# Fitting a minibinder to a bacterial CoA-binding domain

The target is a bacterial CoA-binding domain-containing protein, and the sequence used here may represent just one domain of it. The site combines several loops with neighboring helices and part of a strand, offering a mix of nonpolar, polar and charged side chains.

Target sequence: MTEVVAIIGASEKPDRYANKGMHALQKHGHEVVLVNPFKKEVEGQTCLHSVVDYNEKIDTVTLYVNPKRFQDHIQDVIKAEPKRVIMNPGTENDEHQQVLEDARITVLRACTLVLLSTNQF

Starting minibinder, 70 residues long: DEEEDDDEESLKFFKTYLRQLIKDMIRVAEELESGKISKSEAREEMRKLIKQLIATLKMYREWLEKKRAQ

The predicted pose of the binder on its target:
Amino acid sequence: MTEVVAIIGASEKPDRYANKGMHALQKHGHEVVLVNPFKKEVEGQTCLHSVVDYNEKIDTVTLYVNPKRFQDHIQDVIKAEPKRVIMNPGTENDEHQQVLEDARITVLRACTLVLLSTNQF
Amino acid sequence: DEEEDDDEESLKFFKTYLRQLIKDMIRVAEELESGKISKSEAREEMRKLIKQLIATLKMYREWLEKKRAQ
């Protein structure tokens, strides 16, 4: 099943997991929404400042920013009402998880790349 | 964003995710032992976790080989 997946922390650097994640999501047929307030675009695709700048439903938000950076996004993520948030390794935070779950958003501590490669996304 | 930070980030990634997978495997075993899930449910959950573990270890091996070639 294809989803609309927002990447918070989109990166043009091919060695970064956010970039590898973007390509893997696209390879698996997902629509990718790039979010990075410090970039105008990545590989010709526009980066949005926030998830709320996307005008349609977002199914999954996958995090590639540390918790300090995510603090600036979390209220917008709640407003966007995704089905789930994936906290990739290095982005985990107990307080953020509780806030998201209180807003009825499922939180998964997992690696997007590994979920995709094992057909468990 | 620095080169040293990138290597440190990669090692943290593998260590963190391997730890999470082990934690999940322990949880499945505990739920089976307490009767919260069936044997077939535990088998399926463990199969999924083992596939993720294998994928993670392959990524780690590739990362190590890449570092040695530098």
């Amino acid at each position: 099943m294809t989803e609309v997946v927002a990447i918070i922390g989109a990166s043009e650097k091919p060695d970064r997991y956010a970039n590898k994640g973007m390509h893997a999501l696209q390879k698996h047929g997902h629509e990718v929404v790039l979010v990075n307030p410090f970039k105008k675009e990545v590989e010709g695709q526009t980066c949005l400042h926030s998830v709320v700048d996307y005008n349609e439903k977002i199914d999954t938000v996958t995090l590639y920013v540390n918790p300090k950076r995510f603090q600036d996004h979390i209220q917008d993520v709640i407003k966007a009402e995704p089905k789930r948030v994936i906290m990739n390794p290095g982005t985990e935070n107990d307080e953020h998880q509780q806030v998201l779950e209180d807003a009825r958003i499922t939180v998964l501590r997992a690696c997007t790349l590994v979920l995709l490669s094992t057909n468990q996304f | 964003d620095e080169e040293e930070d990138d290597d440190e980030e990669s090692l943290k990634f593998f260590k963190t995710y391997l730890r999470q997978l082990i934690k999940d495997m322990i949880r499945v075993a505990e739920e089976l032992e307490s009767g919260k899930i069936s044997k077939s449910e535990a088998r399926e959950e463990m199969r999924k976790l083992i596939k993720q573990l294998i994928a993670t270890l392959k990524m780690y091996r590739e990362w190590l080989e890449k570092k040695r070639a530098q």

The binder's first helix lies against target Tyr17, Pro89 and Cys111, while its second meets target Val114, Thr118 and Gln120. All structures and binding effects described here are computed, and none is measured in a laboratory.

Each design adds mutations to the parent, meaning the best design so far. Mutations always refer to the binder, which happens to start with a Tyr17 of its own.

## The aromatic patch and its edges

The first design is Phe13Trp + Tyr17Val, both on the first helix. Binder Phe13 rests against target Tyr17, Pro89 and Cys111, and binder Tyr17 covers target Pro89, Ala110, Cys111 and Val114. Predicted binding is about the same, so the parent stays. Tryptophan keeps the partners of Phe13, while valine reaches only target Pro89. The lost contacts may be worth little, or growing one side chain may offset shrinking its neighbor a helical turn away.

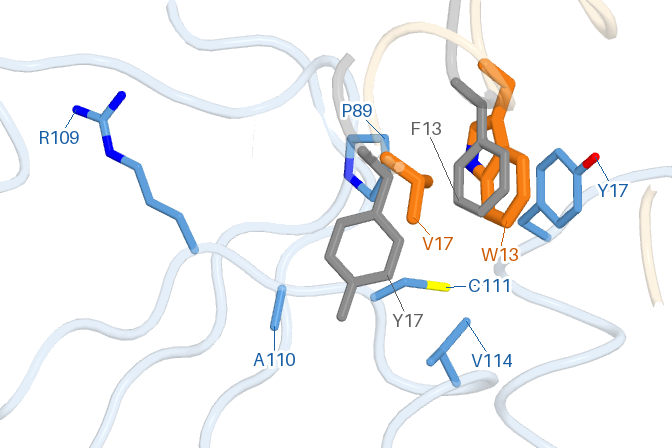
Phe13Trp + Tyr17Val, with old side chains in gray, new ones in orange, and target Tyr17, Pro89, Arg109, Ala110, Cys111 and Val114 in blue. Here and below, any dashes link polar atoms that lie close in one sampled model; the text goes by what most predictions agree on, which may be fewer bonds.

Lys66Gln changes a residue near the end of the second helix that only grazes target Asp15. The mutation is predicted to be harmless, but brings no gain and is not kept. Glutamine finds no lasting partner, and so marginal a contact probably has little to contribute.

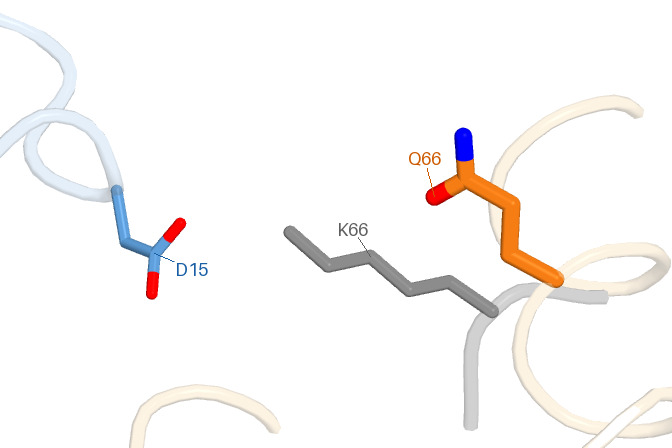
Lys66Gln near target Asp15.

Phe13Leu + Met59Ile alters both helices. It replaces the ring lying against target Tyr17, Pro89 and Cys111, along with a methionine that brushes target Tyr17, Leu113 and Val114. Predicted binding is much weaker, and the pair is dropped. Leucine no longer reaches target Cys111, and isoleucine loses the light touch on target Leu113. A broad, flat ring may span this patch better than leucine can, although the mutation at position 59 could share the blame.

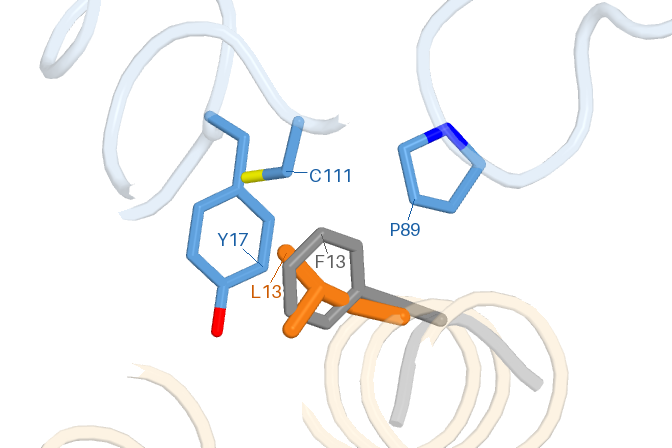
Phe13Leu with target Tyr17, Pro89 and Cys111.

Ser10Asp places a negative charge early in the first helix, where serine makes faint contact with target Tyr17. Predicted binding hardly moves, leaving the parent in place. Aspartate touches the same tyrosine just as lightly, which suggests some tolerance at this edge.

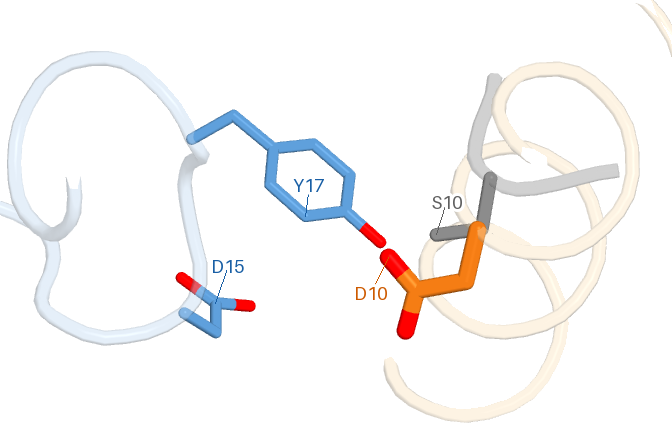
Ser10Asp beside target Asp15 and Tyr17.

## The second helix at target Gln120

Lys48Asp reverses a charge on the second helix. The lysine lies against target Gln120 and also forms a backbone hydrogen bond with it. This mutation is predicted to be harmful and is set aside. Aspartate retains both interactions and even adds a hydrogen bond to the same glutamine, so the contacts do not explain the loss. The length or positive charge of lysine may matter more than an extra hydrogen bond.

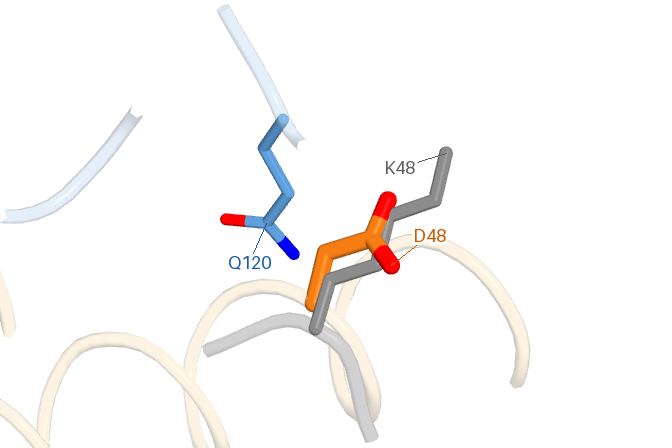
Lys48Asp next to target Gln120.

Ser10Asp + Lys48Ser revisits the serine near target Tyr17 and the lysine against target Gln120. Together they give far weaker predicted binding, and neither is kept. Binder Asp10 still skims the tyrosine. Binder Ser48 hydrogen-bonds to target Gln120, but both it and binder Gln52 stop packing against that residue. Elsewhere, binder Tyr17 gains a hydrogen bond to the backbone of target Cys111. Because Ser10Asp alone is neutral, the likelier cause is the short serine and the looser fit around target Gln120.

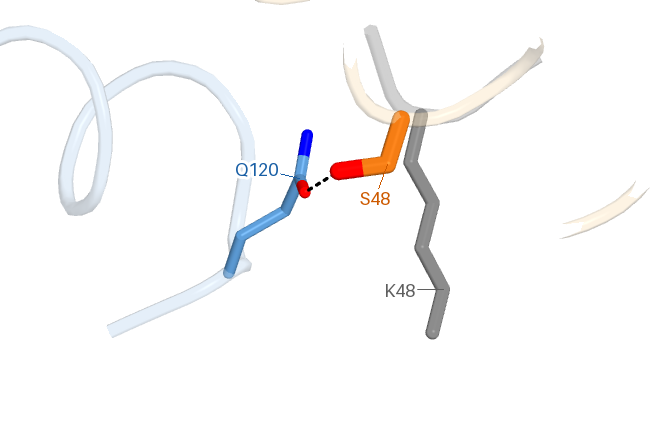
Lys48Ser next to target Gln120.

Tyr17Phe + Lys48Arg removes the hydroxyl from the binder ring covering target Pro89, Ala110, Cys111 and Val114, and exchanges the lysine at target Gln120 for another long, positive residue. Predicted binding is stronger, and this design becomes the parent. Both new residues keep their predecessors' contacts, so the reason is not evident. Phenylalanine may avoid the cost of partly burying a hydroxyl, or arginine may offer a broader packing surface, but neither mutation can be credited alone.

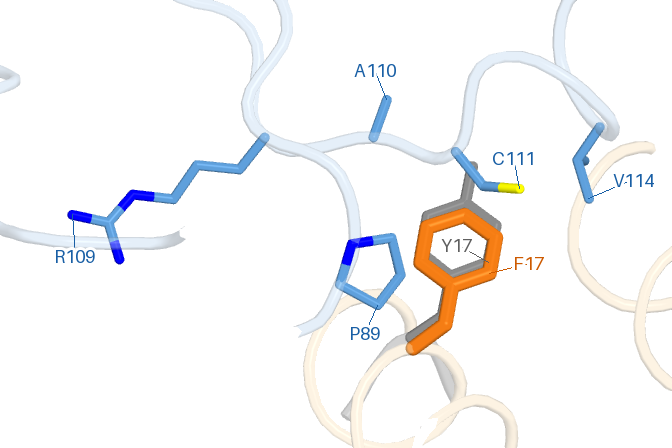
Tyr17Phe among target Pro89, Arg109, Ala110, Cys111 and Val114.

## Around target Pro89 and Thr118

Thr16Asp replaces a first-helix threonine that leans on target Pro89. The change is predicted to be harmful, so threonine stays. Aspartate makes no stable contact with the target, and a salt bridge gained between binder Asp6 and target Arg16 does not make up the difference. The nonpolar proline ring probably suits threonine's methyl group better than a carboxylate, which prefers water.

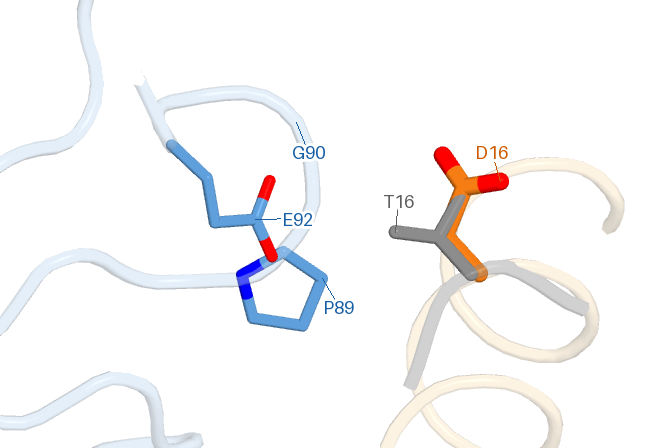
Thr16Asp near target Pro89, Gly90 and Glu92.

Phe13Trp now appears on its own, enlarging the ring that meets target Tyr17, Pro89 and Cys111. Predicted binding is much weaker, and the parent keeps phenylalanine. Tryptophan touches the same residues, so contacts alone give no explanation. The earlier, neutral design pairs it with a small valine at binder position 17, whereas here it sits beside phenylalanine. Crowding is a plausible reading, though the two designs also differ at position 48.

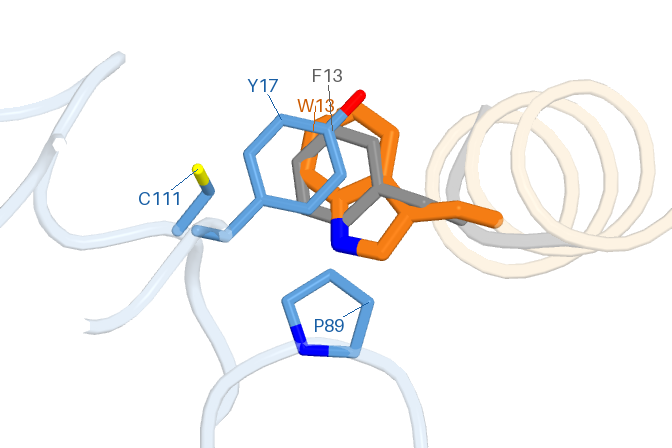
Phe13Trp with target Tyr17, Pro89 and Cys111.

On the second helix, Lys51Ser shortens a side chain that rests on target Thr118. It is predicted to be harmless, with no advantage to carry forward. Serine only brushes target Thr118 and Gln120, suggesting that this lysine matters less than the long side chain at binder position 48.

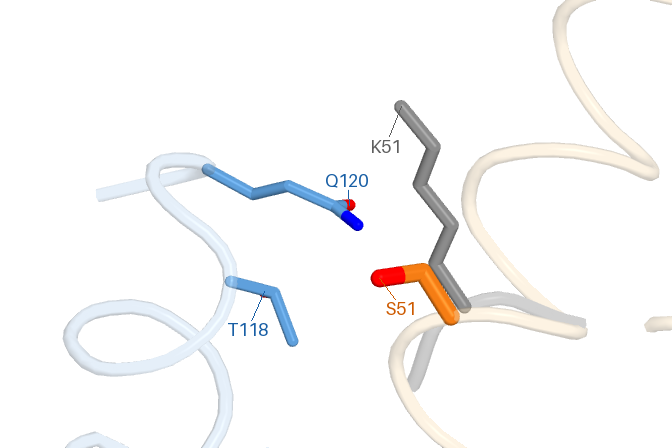
Lys51Ser beside target Thr118 and Gln120.

## Between target Glu92 and Arg109

Thr16Ile + Gln20Glu changes successive turns of the first helix, where threonine contacts target Pro89 and glutamine lies along target Arg109. The result is weaker predicted binding, and the design is discarded. Isoleucine preserves the proline contact, but glutamate ends up near target Glu92. Repulsion between the two acids is a likely cause, although an effect of isoleucine cannot be excluded.

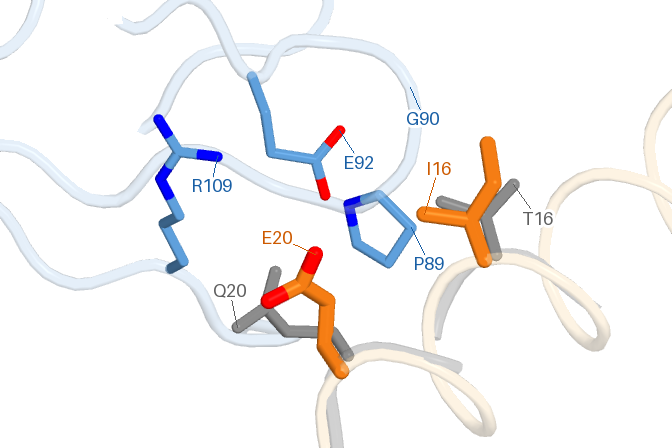
Thr16Ile + Gln20Glu with target Pro89, Gly90, Glu92 and Arg109.

Gln20Asp changes only the glutamine against target Arg109. It is predicted to be very harmful and is not kept. Like glutamate, aspartate gives up that packing and brings its negative charge close to target Glu92, which supports the repulsion reading. An acid can look like a natural partner for a nearby arginine, but it feels every other charge in the neighborhood too.

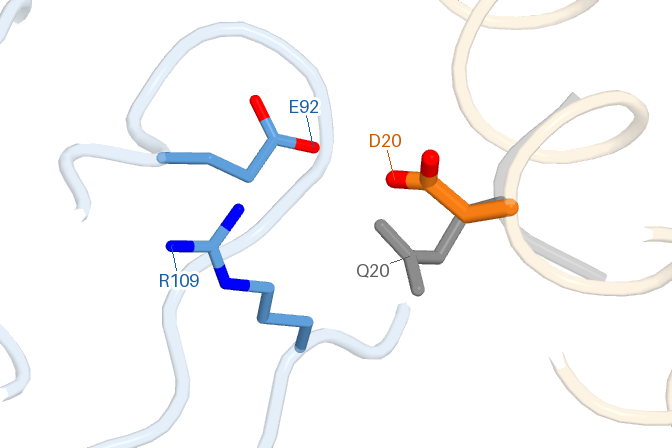
Gln20Asp near target Glu92 and Arg109.

## Across the two-helix face

Phe17Gly removes the entire binder side chain that covers target Pro89, Ala110, Cys111 and Val114. The mutation is predicted to be helpful, giving a new parent. Glycine makes only a glancing contact with target Pro89, but on the other helix, binder Ala55 now settles against target Val114 and binder Met59 against target Leu113. Glycine usually destabilizes a helix, so the freed space may repay that cost by letting the second helix sit closer. This would also fit the earlier tolerance of valine here.

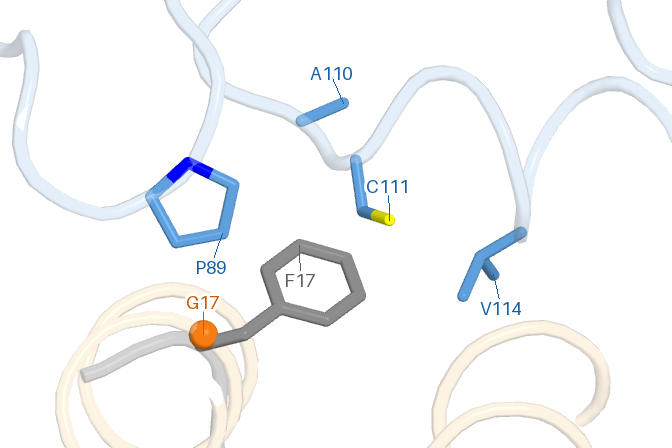
Phe17Gly with target Pro89, Ala110, Cys111 and Val114.

Lys51Ala + Lys66Glu replaces two second-helix lysines. The first rests on target Thr118, and in this parent the second forms a salt bridge with target Asp15. Predicted binding is essentially unchanged, so both lysines remain. Alanine still reaches the threonine, while glutamate has no consistent partner. The salt bridge seems to add little, as is common for charge pairs exposed to water, and the result agrees with the earlier neutral mutations at both positions.

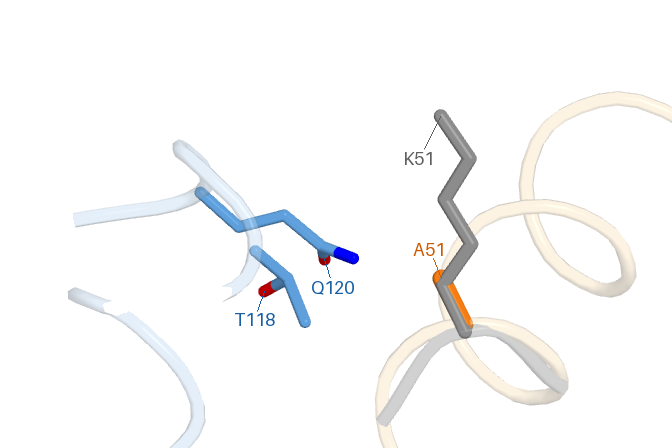
Lys51Ala beside target Thr118 and Gln120.

Phe14His + Thr56Ala changes two residues with only slight contacts, the first-helix phenylalanine with target Tyr17 and the second-helix threonine with target Val114. Stronger predicted binding makes this the parent. Histidine both stacks up against the target tyrosine and hydrogen-bonds to it. Binder Ala56 stays at the fringe of target Val114, and binder Ala55 loses its packing there. Binder Lys23 also no longer sits near the like charge of target Arg109. A ring that can hydrogen-bond is an appealing explanation, but Thr56Ala and the relieved repulsion may contribute.

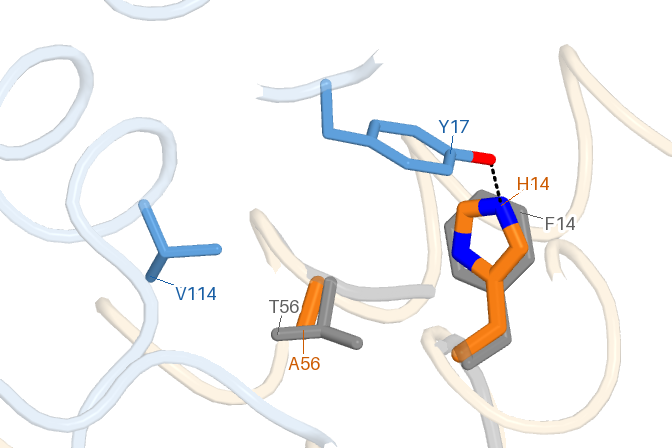
Phe14His + Thr56Ala with target Tyr17 and Val114.

His14Phe + Gln20Tyr replaces the histidine bonded to target Tyr17 and the glutamine lying along target Arg109. The pair is predicted to be very harmful, and the parent stands. Binder Tyr20 contacts target Pro89, Glu92, Arg109 and Ala110 and hydrogen-bonds to the glutamate, but binder Phe14 scarcely reaches target Tyr17. Target Asp15 also loses its salt bridge with binder Lys66 and gains a like-charged neighbor in binder Asp6. Losing histidine may be costly, or the bulky tyrosine may shift the binder, and this design cannot separate the two.

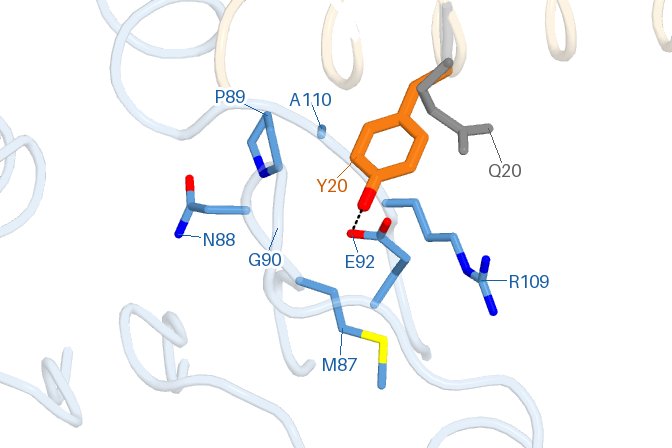
Gln20Tyr among target Met87, Asn88, Pro89, Gly90, Glu92, Arg109 and Ala110.

## The whole interface

The best design carries Phe14His + Tyr17Gly + Lys48Arg + Thr56Ala relative to the start. Its predicted binding is much stronger than the starting design's, and its interface is modelled with confidence.

Final sequence: DEEEDDDEESLKFHKTGLRQLIKDMIRVAEELESGKISKSEAREEMRRLIKQLIAALKMYREWLEKKRAQ

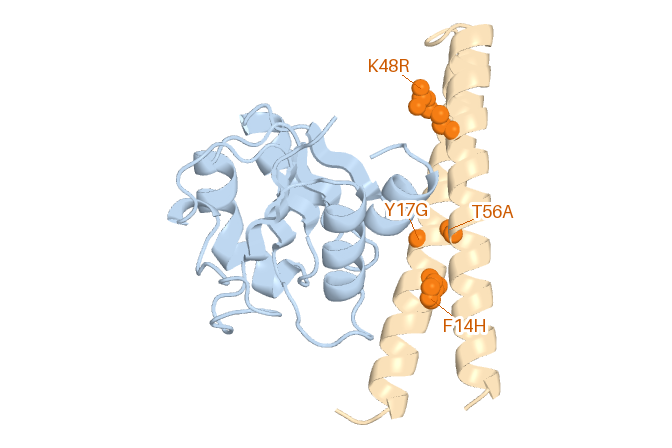
The final complex, with the target in pale blue, the binder in pale orange, and side chains that differ from the start as orange spheres.

On the first helix, the predictions favor phenylalanine at position 13, spanning target Tyr17, Pro89 and Cys111, with very little bulk beside it at position 17. They also favor threonine at 16 against target Pro89 and neutral glutamine at 20 along target Arg109. Histidine at 14 gives target Tyr17 a ring that can hydrogen-bond, though its predicted benefit comes paired with alanine at 56.

On the second helix, they favor a long, positive side chain at 48, which meets target Gln120 together with binder Gln52, a residue never varied here. Binder Met59 supplies a nonpolar contact with target Leu113, while positions 51 and 66 appear tolerant.

The choices to avoid, by these predictions, are an acid at 16 or 20, a short side chain at 48, and tryptophan at 13 beside a bulky residue at 17. Overall, the modelled target seems to reward a good fit of both helices more than extra contacts from any one side chain.